Mutating a nanobody against prephenate dehydratase

The target was prephenate dehydratase from Gemmatimonas aurantiaca, possibly a single domain of the protein. The enzyme converts prephenate to phenylpyruvate on the way to phenylalanine.

Target sequence: MTNPVVTQSMHPAWPRVAFQGEAGAFSEMAIRQHWPDGADAIACHTFIEAVQRVCEQAVDFAVIPVENAIAGLVRPAHDAMHEAGDRLQSCGEVRVPIHLCLMAPHGASLAGLREVRSHAVALAQCRLFFARHEWLISMPHADTAGAARDVAEWGDRTRGAVASESAAARYGLEIIAHHIQDIPHNWTRFVVLQRRS

The binder was a 116-residue nanobody, numbered here sequentially rather than by an antibody scheme.

Starting sequence: QVQLQESGGGLVQPGGSLRLSCAASGDVFKILVTGWYRQSPGKQRELVATIVNGKPKLHVYSVKGRFTISRENAKNAWYLQMNSLKPEDTGVYYCHAMLGAFFESWGQGTQVTVSS

Here is the predicted structure of the unmutated complex.
């Protein structure tokens, strides 16, 4: 018997939407943008898993990143879609701007921060910011949303994270600096996939 | 896309040193993160060292004080200097580059064997 939370909608009218959990903050932003009235976001470990759940009709849709403005095509996503072949069809597309913000527990200040955590790629995308703020020690973390979650749990005003604005809202962190990424016109394009009839 | 080529592996006695080199070609201007992984026999590949924003970090406690990662931007190359080598450092070493969260390039691997 499957876990009702995994296979059932919290709201019967809401689509059930699979996504790969490691990119959850931006994938969840894509889901909210495409279904502003609500959707049950269902995290998967891999793109293959997310696609397979659509093929098996365990969920209604998958939202999969396919292209980034800087890095190009997301090859693992394309491989997963190719493996599913004719069983899938694209039914929509969402572009999510990649805006990275420095965030910390309430009462923290930029001058008081010492350690900043994020995914290594996100830290690399903020190179100029860290060059201008040399006292900040950037620390690679498993992912951006996880860094924000951990910083919020620690509650240490000397520790911050780099993540999306939605992560700050989600975990109750104060944004210390907005849009600190080096390249202002960065986006990720997501496709919305459904089972082909 | 980025192609990576390792060199500098080989057989060395305990206490010896090796310097691994990684040369990158292709879209090298897109590289955001550089590093080294290793895979010991029968184990999963593990992250050894990275450079992010010019700042090196070692990710394996047992290599601290013995290994150093560095990058030479003019040559699109990075290095792993391995000193005071121990038998447990034996494995295949892979250079690694990231251009984005799901955009990785791997070298073919170079064998490092530490034995008497």

The site was a largely nonpolar surface made of helices, loops and strands. In the starting model, the nanobody's CDR1 and CDR2 lay against the target's A120–R127 helix, while CDR3 reached H119, V121 and the A71–V74 loop. All structures and binding changes here were computed, and none was measured in the lab. Each candidate was compared with the parent sequence, meaning the best design up to that point.

1. The first candidate carried L32R/K57G. In the parent sequence, L32 of CDR1 rested against the target's A124 and Q125, and K57 of CDR2 lay on its P140. The predicted outcome for binding was a steep decline. The candidate could not be placed reliably on the target and was dropped. Arginine may have brought an unwelcome charge to the helix, or glycine may have loosened CDR2, but the two effects could not be separated.

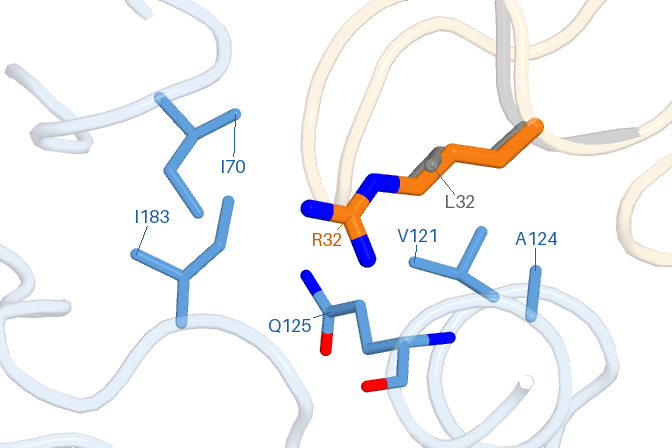
L32R, with the variant laid onto the parent's pose near target residues V121, A124 and Q125; close-ups show the old side chain in gray, the new one in orange and the target in blue. Only one of the repeated predictions is pictured each time, with dashes for its possible hydrogen bonds; the text goes by what most predictions agree on, which may be fewer bonds.

2. Next came G100I, at a CDR3 glycine that only grazed the target's V121. The computed verdict was a severely impaired binder. No dependable pose emerged, and the parent sequence stayed. Glycine fits tight spaces and allows backbone angles that other residues resist, so a branched isoleucine could have crowded the interface or distorted the loop.

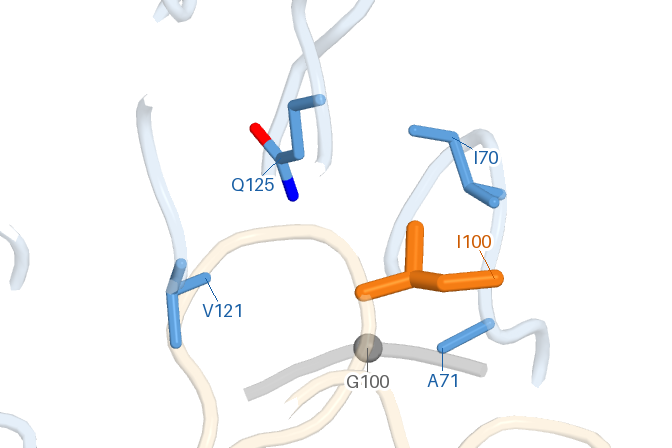
G100I beside target residues I70, A71, V121 and Q125.

3. K30M/V52Y changed K30 of CDR1, which had no consistent contact with the target, and V52 of CDR2, which nestled against the target's A120, L123 and A124. With both applied, predicted binding was sharply reduced. The model found no convincing arrangement, and neither mutation was kept. A tyrosine too large for the valine's space was the more obvious suspect, although K30M was never tested alone.

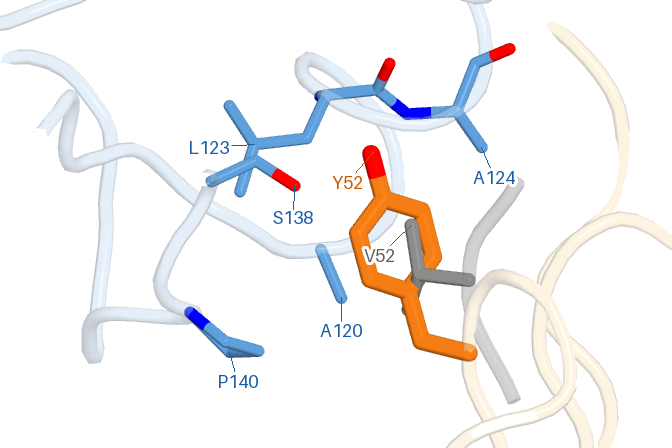
V52Y among target residues A120, L123, A124, S138 and P140.

4. F103V replaced a CDR3 phenylalanine that lay along the target's loop from A71 to V74. For this binder, the mutation was predicted to help binding. Valine kept the contacts with A71 and V74 and gave up G72 and L73. The shorter contact list did not explain the gain, though a compact nonpolar side chain may have let the two loops settle together more easily. This candidate became the parent sequence.

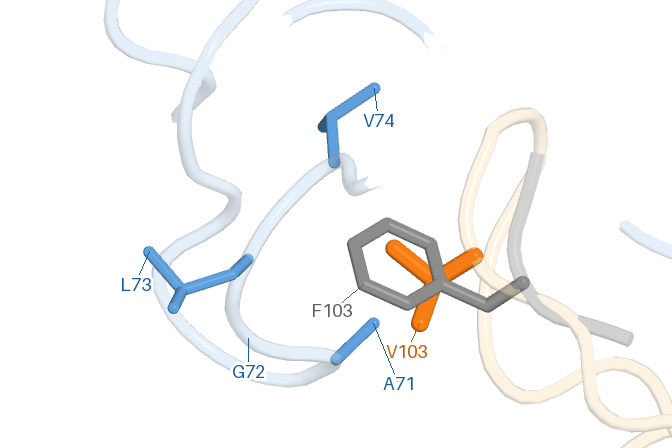
F103V against target residues A71, G72, L73 and V74.

5. L32V shortened the CDR1 leucine, which in the new parent sequence leaned on the target's Q125. Modelled binding was greatly diminished. The pose became uncertain, and leucine was retained. Valine is also hydrophobic, but it branches closer to the backbone and has less reach, which suggested that the shape of this side chain mattered as well as its nonpolar character.

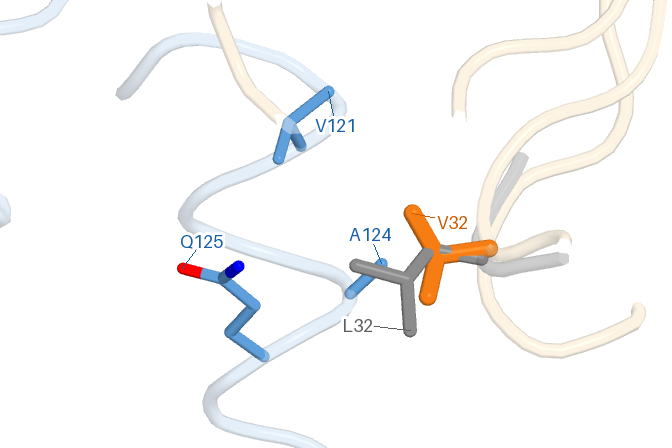
L32V near target residues V121, A124 and Q125.

6. G100F/F102P altered two CDR3 positions. G100 brushed the target's A71 and V121, while F102 sat against its F47, P65 and V74. The pair reduced predicted binding drastically. It yielded no trustworthy complex and was discarded. Either mutation could have been responsible: phenylalanine added bulk where there had been no side chain, and proline removed a ring from a hydrophobic patch while constraining the backbone.

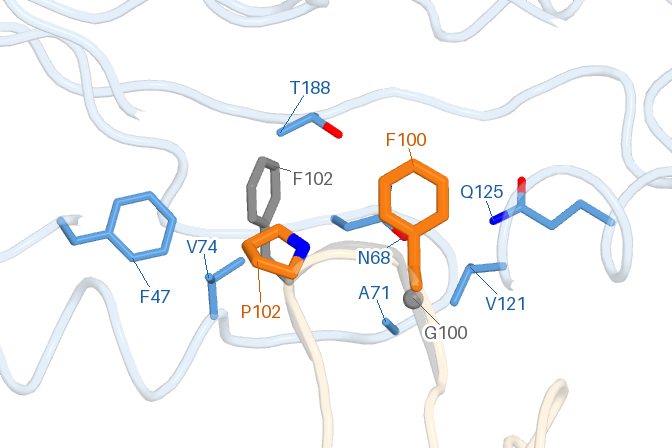
G100F/F102P with target residues F47, A71, V74, V121 and Q125.

7. In K57T/L99M, the mutated residues were the CDR2 lysine lying on the target's P140 and a CDR3 leucine in light contact with its A71. The expected outcome for binding was an improvement. T57 still met P140, and M99 still only skimmed A71, so the contacts offered no explanation. Threonine has less flexibility to lose on binding than lysine, which might have helped, but neither mutation could be credited individually. Both joined F103V in the parent sequence.

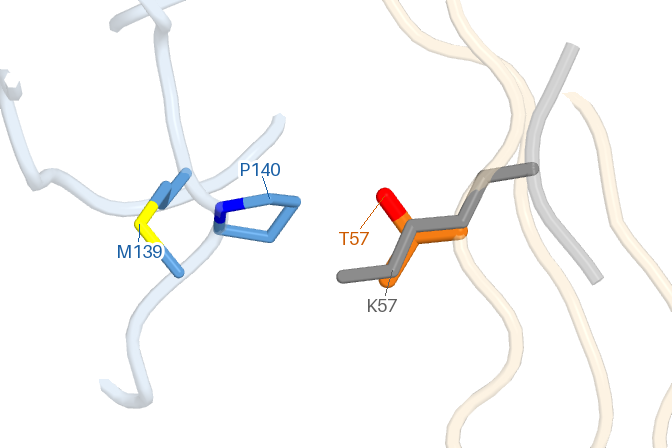
K57T next to target residues M139 and P140.

8. K55Y/M99W introduced aromatic rings at two marginal contacts. K55 of CDR2 had been just within reach of the target's L136, I137 and S138, and M99 of CDR3 just within reach of A71. The predicted verdict was a much weaker binder. With no reliable pose, the candidate was set aside. A light contact need not mean there is spare room, and one or both rings may have been too bulky.

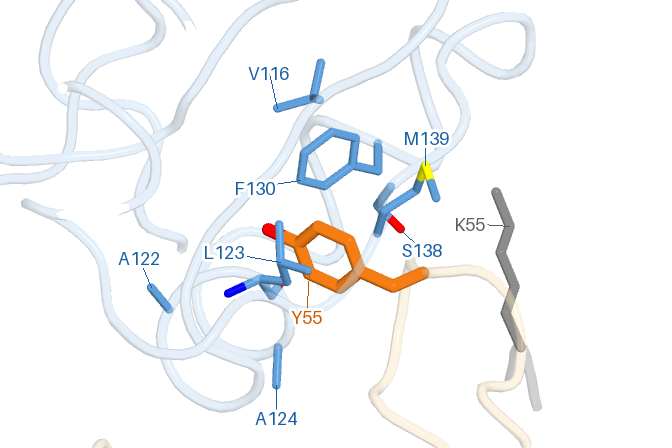
K55Y, with the variant laid onto the parent's pose near target residues L123, F130, S138 and M139.

9. L32P returned to the CDR1 leucine that rested on the target's Q125. With proline there, binding was expected to fall steeply. The model could not settle on a binding mode, and the parent sequence was unchanged. Like valine, proline lacks leucine's reach, and its ring may also have bent CDR1 out of shape.

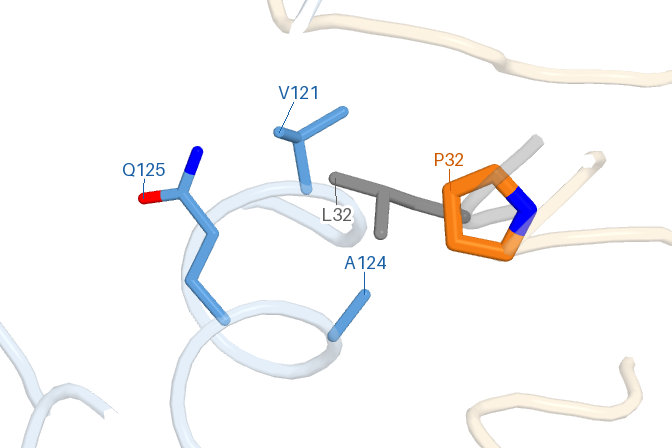
L32P near target residues V121, A124 and Q125.

10. L32T/G100A combined a mutation at the same leucine, still against the target's Q125, with an added methyl group on the glycine that skirted its A71 and V121. This pair was predicted to hinder binding severely. It produced no credible pose and went no further. Threonine is shaped much like valine, which had already fared badly at position 32, so the result could not show whether alanine alone would be tolerated at position 100.

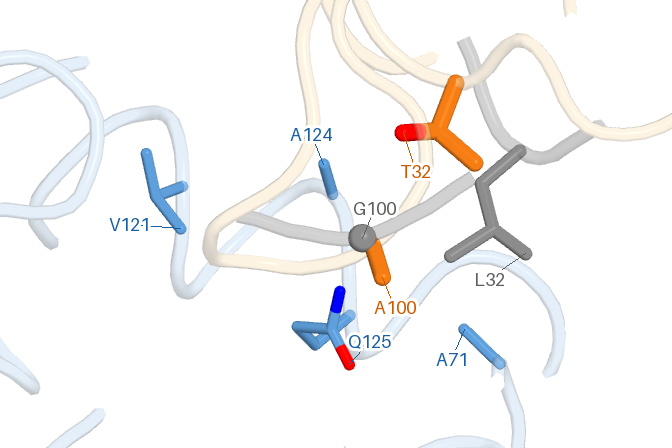
L32T/G100A with target residues A71, V121, A124 and Q125.

11. V33D put an acid in place of the CDR1 valine that sat against the target's A120 and V121. Computed binding was heavily diminished. The nanobody no longer had a well-defined position on the target, and valine stayed. Aspartate probably lost the hydrophobic contact and faced the added cost of burying a charge against side chains that could not compensate for it.

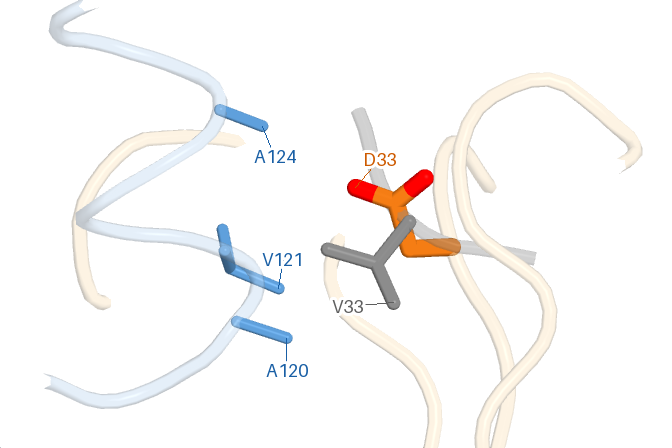
V33D facing target residues A120, V121 and A124.

12. A101F enlarged a CDR3 alanine that made only glancing contact with the target's V121. In this binder, the mutation boosted predicted binding. The new ring reached the target's F26, I98, H119, V121, A122 and T144. It appeared to fill a mostly hydrophobic pocket that alanine had left empty, burying nonpolar surface on both partners. A101F was added to the parent sequence.

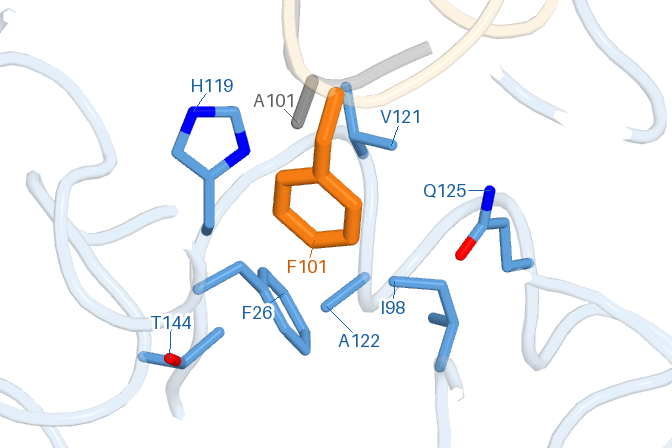
A101F among target residues F26, I98, H119, V121, A122 and T144.

13. L32Y tried a ring in place of the CDR1 leucine, which now touched both A124 and Q125 on the target. The predicted outcome for binding was a decline. Tyrosine held on to both contacts, so they did not account for the loss, but its flat ring may have fitted the helix less snugly. The drop was milder than with the shorter replacements, although the parent sequence also differed. Leucine was kept.

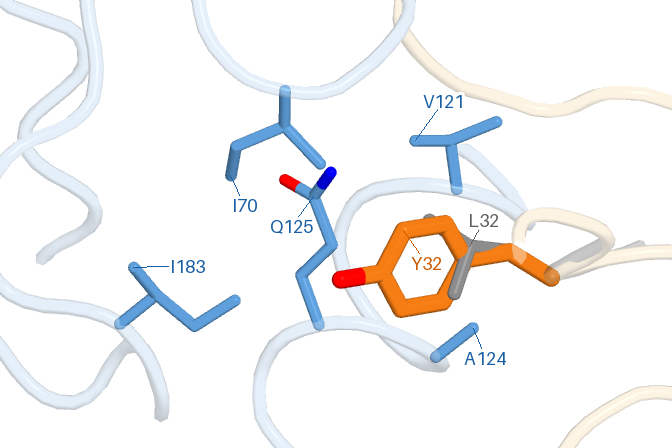
L32Y near target residues I70, V121, A124 and Q125.

14. F101R exchanged the CDR3 ring lodged among the target's F26, I98, H119, V121, A122 and T144 for a long, charged side chain. The modelled verdict was an impaired binder. Arginine retained only the H119 contact, and the binder's L32 also lost its contact with the target's A124. The pocket seemed to call for nonpolar bulk, which neither alanine nor arginine supplied as well as phenylalanine. The parent sequence kept F101.

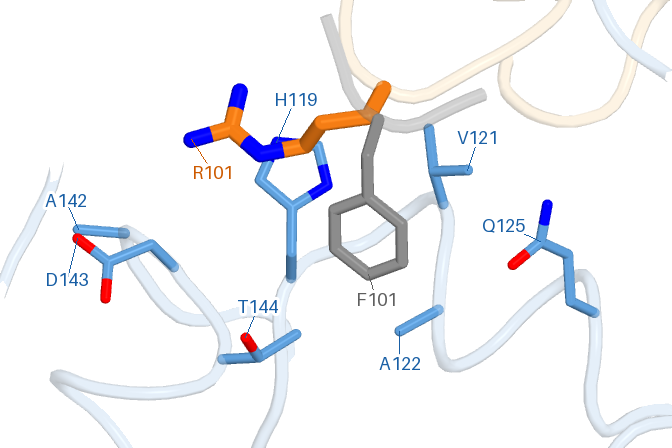
F101R near target residues H119, V121, A122 and T144.

15. V33A trimmed the CDR1 valine that bore on the target's A120 and V121. With this mutation applied, predicted binding was reduced. Alanine only brushed A120, and the binder's F101 lost touch with the target's F26, hinting that V33 helped to seat the nanobody as a whole. Together with V33D, this suggested that the position needed a nonpolar side chain with some volume. The mutation was not adopted.

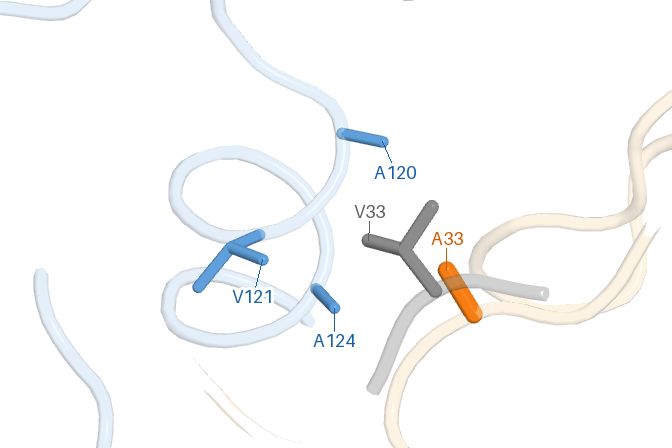
V33A facing target residues A120, V121 and A124.

The best design overall was candidate 12, which carried K57T/L99M/A101F/F103V. It had a confidently modelled interface and was predicted to bind far better than the starting nanobody.

Final sequence: QVQLQESGGGLVQPGGSLRLSCAASGDVFKILVTGWYRQSPGKQRELVATIVNGKPTLHVYSVKGRFTISRENAKNAWYLQMNSLKPEDTGVYYCHAMMGFFVESWGQGTQVTVSS

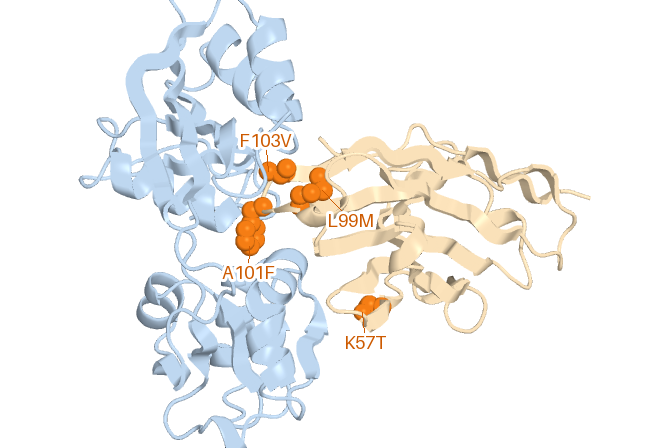
The whole final complex, with the target in pale blue, the binder in pale orange and the side chains that differ from the start as orange spheres.

For this target, the predictions favored a close nonpolar fit around the A120–R127 helix. The binder's L32 covered the target's A124 and Q125, V33 covered A120 and V121, and V52 sat against A120, L123 and A124. Leucine outperformed both shorter and aromatic replacements at position 32, and valine outperformed alanine and aspartate at position 33. CDR2 added polar anchors in the final model, with N53 and K55 hydrogen-bonding to the target backbone at L123 and S138, respectively, while the binder's H59 rested on P140.

In CDR3, the predictions favored phenylalanine at position 101 to fill the target's pocket around F26, I98 and A122, and a compact valine at position 103 against A71. The binder's M98 lay on the target's H119 and V121, and F102 on P65 and V74. T57 and M99 were supported only as a pair. Glycine was the safest choice at position 100, since every candidate that replaced it was predicted to bind far worse, although only isoleucine was tested alone. The clearest things to avoid were charge at positions 33 and 101, a shorter side chain at 32 or 33, and added bulk where the target offered no evident pocket to receive it.